Substitutions in a minibinder against a bacterial NUDIX protein

The starting design was a minibinder of 65 residues, with three helices resting against its target, a bacterial NUDIX domain-containing protein. All the structures and outcomes here were computed, and none was measured in a laboratory.

The starting binder: RRRALRRLNRRERRIALRNMRDWFEENGLSDLYDEMMRMARSPSSIFDFLRVFANFFDDDIFDFD

The target: MQVSAGLVMYRVVGNQNLLEVLLVHPGGPYWKRRDAGVWTIPKGNVESGEDILAAAIREFREETGLVPEAPFTCLGEIRQRSGKRVHGWVFRGTCDPGSIRSNSFEIEWPPKSGRRESFPEVDRADFFTVTMARQKILPAEEPFLKRIEQEFGSGSIS

The two are predicted to dock like this:
């Protein structure tokens, strides 16, 4: 069974300690006009013999160009429909989301045109409050947001 | 992470598309799946879409066992 690992950057902003998380939006023409419900955390497959956290760090670097820094907090795992497990971790940081650089891919576009066109794997990134992130993120990944809020939200003293 | 995806036979392509449709349904995105399939409109475009989807979201769509 395949295992994936993902890593979430969070930050705390303002005097009210507002919790925000970095999400990424899939690139290419098939995703371009969809906003709600399609954003995701940086993640990817754990390679044979690879430590799970190391995979999360590697995938984060590949998808954002940023170097994540310890400490990393475990968020546990979620299950996708296929039975695939996604292990999540979170760390504190910040960045200019407009500076994020991802790998590119090439497809035939438009369909049947014979033209090959290149698109970024991630076409947008942004920080969202946890409330907004719930509307942006794939529903299957929402449990990671809940766990981040439980760990680092203003209600953590409750 | 990126790797060349071998060509799929007719059965394998059917299973991958079903698995991808199920993924979209699970995430509440059936309308988006239908729109994407209308835009693709050819076998080569569908193959490109499957490859890109697997690389970014869920390569378990290619679990044919």
């Amino acid at each position: 069974m395949q295992v994936s690992a993902g890593l979430v950057m969070y930050r705390v902003v303002g005097n009210q300690n507002l919790l925000e998380v970095l999400l990424v939006h899939p690139g290419g023409p098939y995703w371009k006009r969809r906003d709600a419900g399609v954003w995701t955390i940086p993640k990817g497959n754990v390679e044979s013999g690879e430590d799970i956290l190391a995979a999360a760090i590697r995938e984060f670097r590949e998808e954002t160009g940023l170097v994540p820094e310890a400490p990393f907090t475990c968020l546990g795992e979620i299950r996708q429909r296929s039975g695939k497990r996604v292990h999540g971790w979170v760390f504190r940081g910040t960045c200019d989301p407009g500076s994020i650089r991802s790998n590119s891919f090439e497809i035939e576009w438009p369909p049947k045109s014979g033209r090959r066109e290149s698109f970024p794997e991630v076409d947008r990134a942004d920080f969202f409050t946890v409330t907004m992130a719930r509307q942006k993120i794939l529903p299957a990944e929402e449990p990671f947001l809940k766990r981040i809020e439980q760990e680092f939200g203003s209600g953590s003293i409750s | 992470r990126r790797r060349a995806l071998r060509r799929l036979n007719r059965r394998e392509r059917r299973i991958a598309l079903r698995n991808m449709r199920d993924w979209f349904e699970e995430n509440g995105l059936s309308d988006l799946y239908d729109e994407m399939m209308r835009m693709a409109r050819s076998p080569s475009s569908i193959f490109d879409f499957l490859r890109v989807f697997a690389n970014f979201f869920d390569d378990d769509i290619f679990d044919f066992d």

The binder's first helix lay against target Arg81 and Leu138, and its second covered target Tyr30 and Trp31. The third ran beside the target strand carrying Phe105 to Glu108 and reached target Pro26. Each round was built on the best design so far, called the template.

Round one changed binder methionine 39 to arginine and serine 42 to threonine. The methionine had rested on target Tyr30, the serine on target Lys112. The pair came out behind in the prediction and was dropped. Both contacts survived, but Arg39 sat near target Arg33, and binder Ser44 lost its hydrogen bond to target Glu108. Charge repulsion may have contributed, though neither substitution was tested alone.

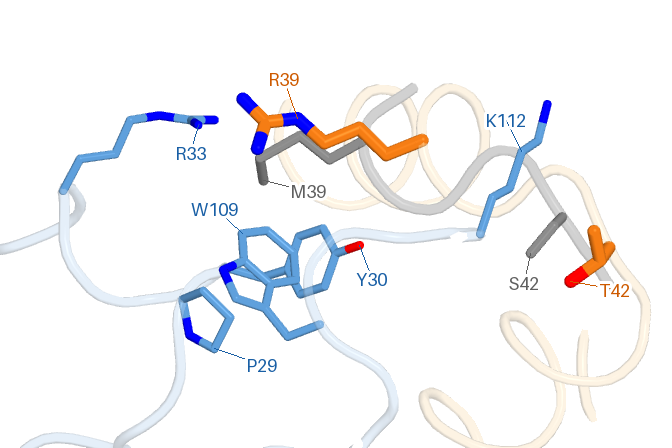
Methionine 39 to arginine and serine 42 to threonine, with old side chains gray, new ones orange, and target residues, including Tyr30, Arg33 and Lys112, blue. These views use one predicted model apiece and draw its polar contacts as dashes; the text counts only contacts that most of the models share.

Round two changed binder aspartate 34 to alanine and arginine 41 to glycine. The aspartate had no lasting contact, and the arginine only grazed target Lys112. Together they were predicted to improve binding, and this became the template. Neither position gained a partner, but binder Ile46 now met target Tyr30, and binder Phe49 reached target Trp31. Perhaps a more flexible loop let the third helix settle differently, but the credit could not be divided.

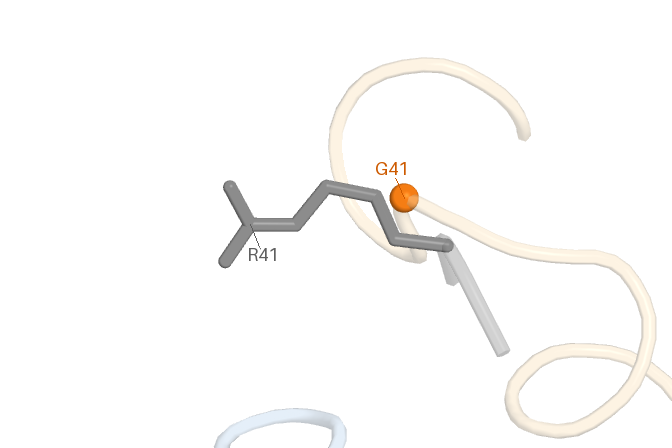
Arginine 41 to glycine, with no target residue near enough to draw.

Round three took binder methionine 39 to glutamate and phenylalanine 56 to arginine. The methionine had touched target Tyr30 and Trp109, and the phenylalanine target Pro26, Thr40, Glu121 and Val122. Predicted binding was about the same, so the template stayed. Glu39 hydrogen-bonded to target Tyr30, while Arg56 lay against target Pro26 and Phe105 and bonded to the backbone of Gly27. These polar contacts may have offset packing lost elsewhere.

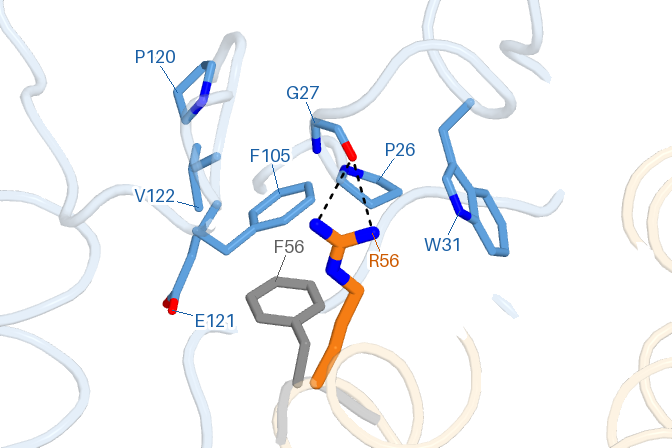
Phenylalanine 56 to arginine, near target Pro26, Gly27 and Phe105.

Round four paired binder arginine 3 to glutamate with phenylalanine 56 to tyrosine. Arg3 had no regular partner, while Phe56 occupied the site around target Pro26. This variant was expected to be a much weaker binder and was discarded. Tyr56 kept most of the packing but lost target Glu121. A poorly accommodated hydroxyl on the rigid ring, or the charge reversal at position 3, could have been responsible.

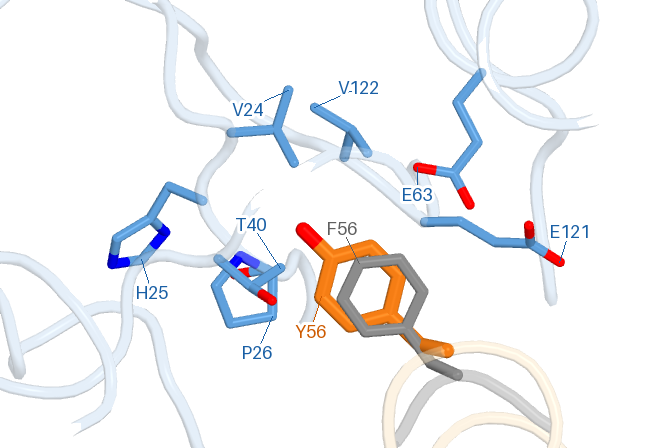
Phenylalanine 56 to tyrosine, among target Pro26, Thr40, Glu121 and Val122.

Round five changed binder arginine 3 to lysine, at that same unengaged position. The prediction hardly moved, and the template stood. Lysine kept the positive charge and likewise found no consistent partner.

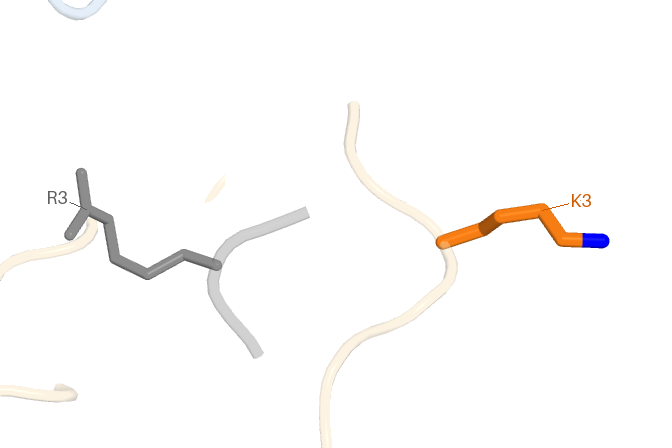
Arginine 3 to lysine, with the old binder overlaid on the new pose and no target residue close enough to show.

Round six changed binder methionine 36 to isoleucine, where the methionine had leaned on target Tyr30. The predicted effect was positive, and the substitution entered the template. Ile36 still touched Tyr30. Elsewhere, binder Ser42, Asn55 and Asp60 picked up target Lys112, Glu121 and Gln2, respectively, while binder Ile46 left Tyr30 and binder Asp59 lost its salt bridge to target Lys84. A stiffer, branched side chain may have seated the helix better against the aromatic ring.

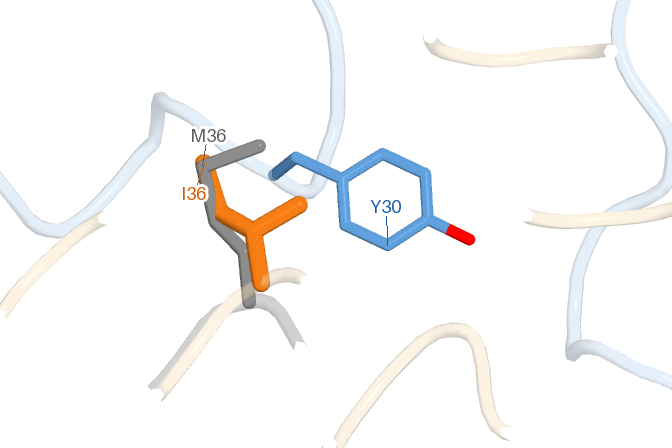
Methionine 36 to isoleucine, beside target Tyr30.

Round seven took binder glycine 41 to alanine, in the loop that brushed target Lys112. It came out level in the prediction and was not kept. Alanine made the same glancing contact, suggesting that glycine's particular flexibility was not essential.

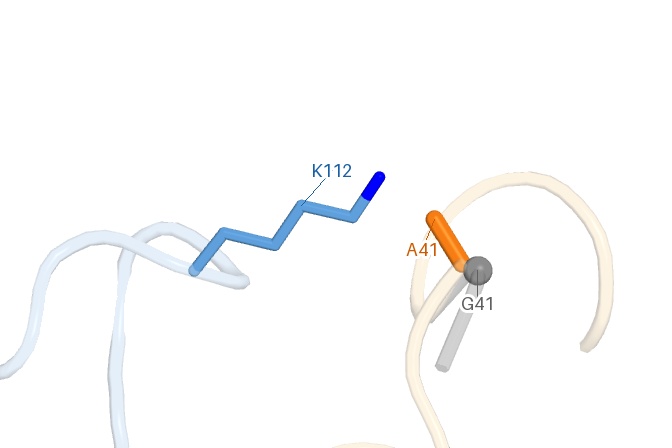
Glycine 41 to alanine, near target Lys112.

Round eight changed binder methionine 20 to alanine, at a first-helix position without a persistent target contact. No clear effect on binding was predicted, and methionine stayed. Ala20 was equally uninvolved, although binder Phe53 gained target Trp31 and binder Asp60 lost target Gln2.

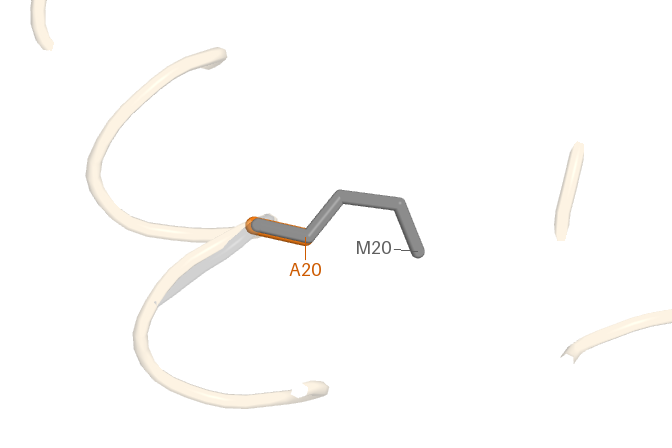
Methionine 20 to alanine, with no target residue within drawing range.

Round nine changed binder aspartate 48 to isoleucine and phenylalanine 57 to isoleucine. On the target, the aspartate had touched Ile107, hydrogen-bonded to the Glu108 backbone and formed a salt bridge with Arg116. The phenylalanine had nestled among target Pro26, Trp31, Thr40 and Leu138. The pair was predicted to impair binding severely and was set aside. Ile48 retained only Ile107, and Ile57 packed only against Trp31, though its backbone bond to target Lys43 persisted. Both the missing charge and the smaller side chain at 57 were plausible causes.

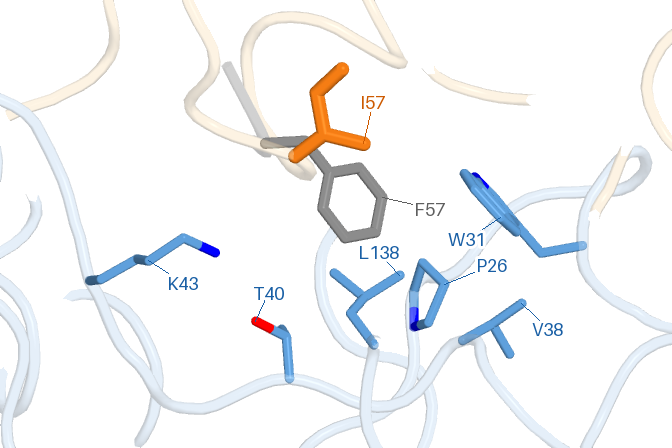
Phenylalanine 57 to isoleucine, among target Pro26, Trp31, Thr40 and Leu138.

Round ten took binder valine 52 to phenylalanine, where the valine had touched target Phe105. Expected binding was essentially unchanged, so valine remained. The ring additionally reached target Pro26, Trp31 and Glu121, a reminder that broader contact need not bring a predicted gain.

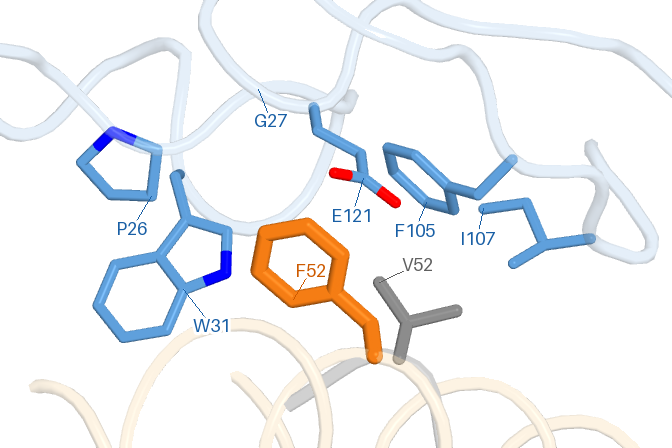
Valine 52 to phenylalanine, near target Pro26, Trp31, Phe105 and Glu121.

Round eleven changed binder phenylalanine 49 to tyrosine. The original ring had lain against target Tyr30 and Trp31. The predicted effect was neutral, and the template held. Tyr49 stayed on Tyr30 and exchanged packing against Trp31 for a hydrogen bond to it, apparently a roughly even trade.

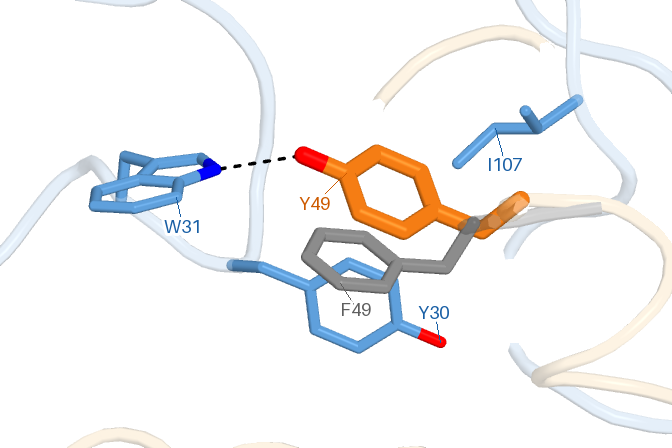
Phenylalanine 49 to tyrosine, beside target Tyr30, Trp31 and Ile107.

Round twelve combined binder isoleucine 36 to leucine with arginine 51 to tyrosine. The isoleucine had rested on target Tyr30, and the arginine had sat near the similarly charged target Arg116. The design came out far behind in the prediction and was dropped. Leu36 still met Tyr30, while Tyr51 had no stable partner. Binder Asn27, Leu29 and Asn55 lost target Leu138, Val38 and Glu121, respectively, and binder Phe56 gained target Val24 and His25, suggesting that the binder had shifted.

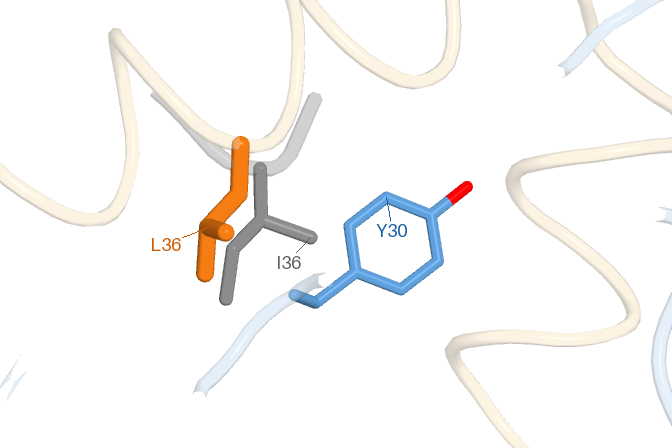
Isoleucine 36 to leucine, beside target Tyr30.

Round thirteen took binder aspartate 59 to serine, where the aspartate had hydrogen-bonded to target Asn45. This was expected neither to help nor to hurt, and was not adopted. Serine preserved the bond, which apparently needed no charge, and binder Arg1 gained a salt bridge to target Glu63.

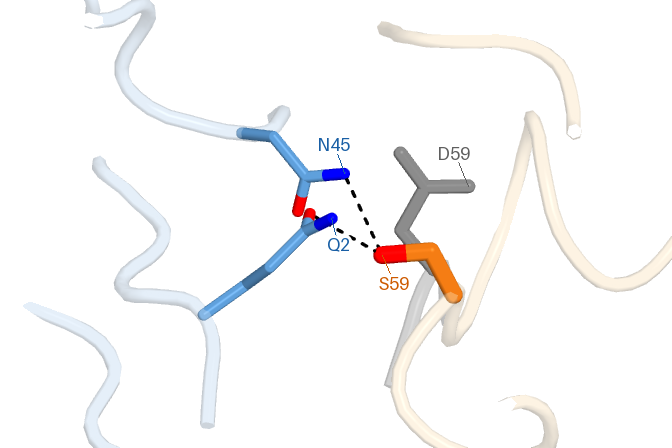
Aspartate 59 to serine, near target Gln2 and Asn45.

Round fourteen changed binder aspartate 48 to leucine, at the position engaging target Ile107, Glu108 and Arg116. The substitution was expected to hurt, so aspartate stayed. Leucine touched the same residues but could form neither the hydrogen bond nor the salt bridge. Those polar interactions probably mattered, and their loss may also have explained part of round nine.

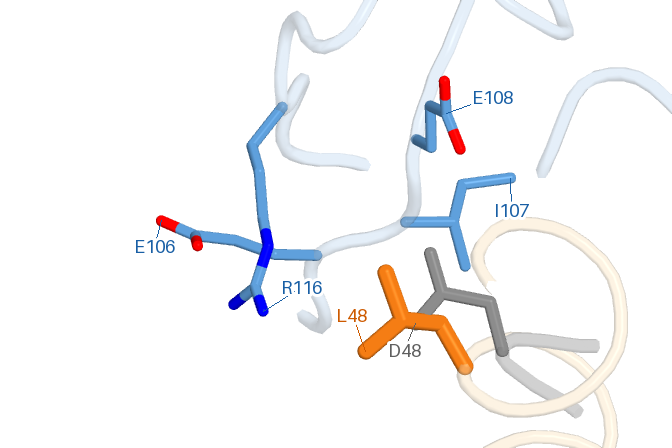
Aspartate 48 to leucine, against target Ile107, Glu108 and Arg116.

Round fifteen tried binder arginine 51 to tyrosine alone, again replacing the positive charge near target Arg116. The prediction was about even, and the template was retained. Tyr51 once more found no lasting contact. The large setback in round twelve therefore seemed to come from Leu36, alone or in combination with the tyrosine.

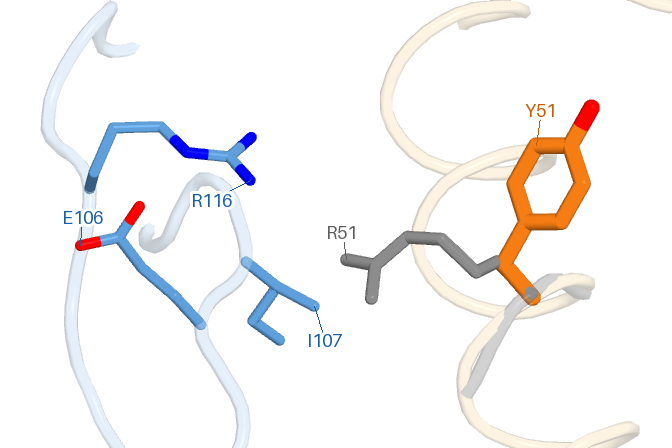
Arginine 51 to tyrosine, near target Glu106, Ile107 and Arg116.

Round sixteen changed binder glutamate 26 to tyrosine. The glutamate had lain against target Gln80 and Arg81 and hydrogen-bonded to the latter's backbone. The variant came out ahead in the prediction and became the template. Tyr26 kept that packing, reached target Ala140 and bonded to the backbone of target Arg79. Binder Asn19, Asp22 and Trp23 also closed around Arg81, although binder Asn55, Asp59 and Asp60 lost contacts. The ring probably helped the first helix fit this edge of the site.

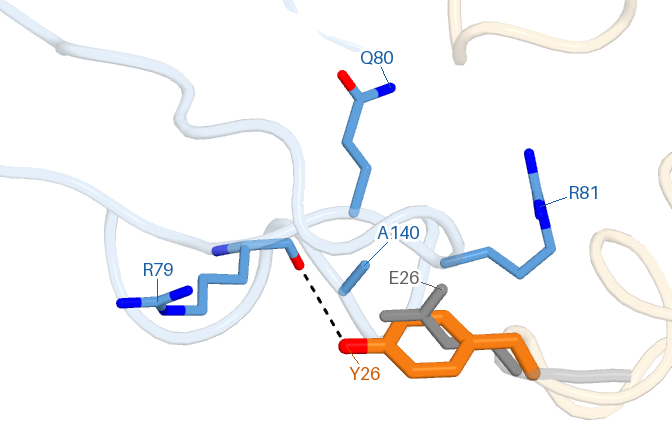
Glutamate 26 to tyrosine, among target Arg79, Gln80, Arg81 and Ala140.

That design was the best overall, carrying Tyr26, Ala34, Ile36 and Gly41. It was expected to be a much stronger binder than the start, and its interface was modelled with confidence.

The final binder: RRRALRRLNRRERRIALRNMRDWFEYNGLSDLYAEIMRMAGSPSSIFDFLRVFANFFDDDIFDFD

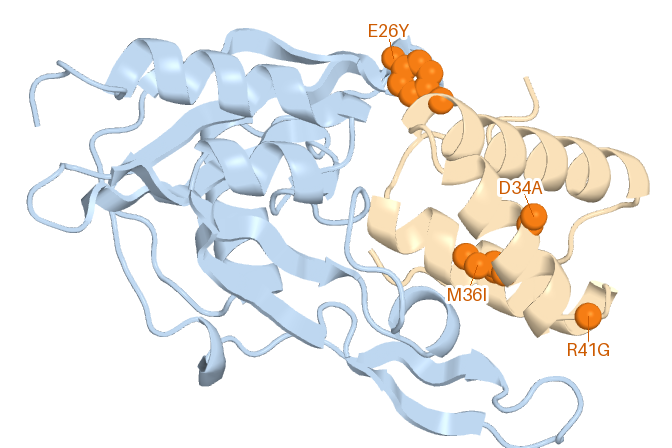
The final complex, with the target pale blue, the binder pale orange, and side chains that differ from the start as orange spheres.

So what did this target want? The predictions favored hydrophobic cover over target Tyr30 and Trp31, with isoleucine at binder position 36 and either phenylalanine or tyrosine at 49. They favored tyrosine at binder position 26, beside target Arg79 to Arg81, and aspartate at binder position 48, facing target Arg116 and the Glu108 backbone. Binder Phe56 and Phe57 carried the packing around target Pro26, although arginine at 56 was tolerated alongside binder Glu39. Ala34 and Gly41 in the binder were favored as a pair.

The predictions argued most directly against a hydrophobic replacement for binder Asp48. Leu36 was a strong suspect, while Arg39, Thr42, Glu3, Tyr56 and Ile57 in the binder called for caution, each having appeared only in a pair that fell behind.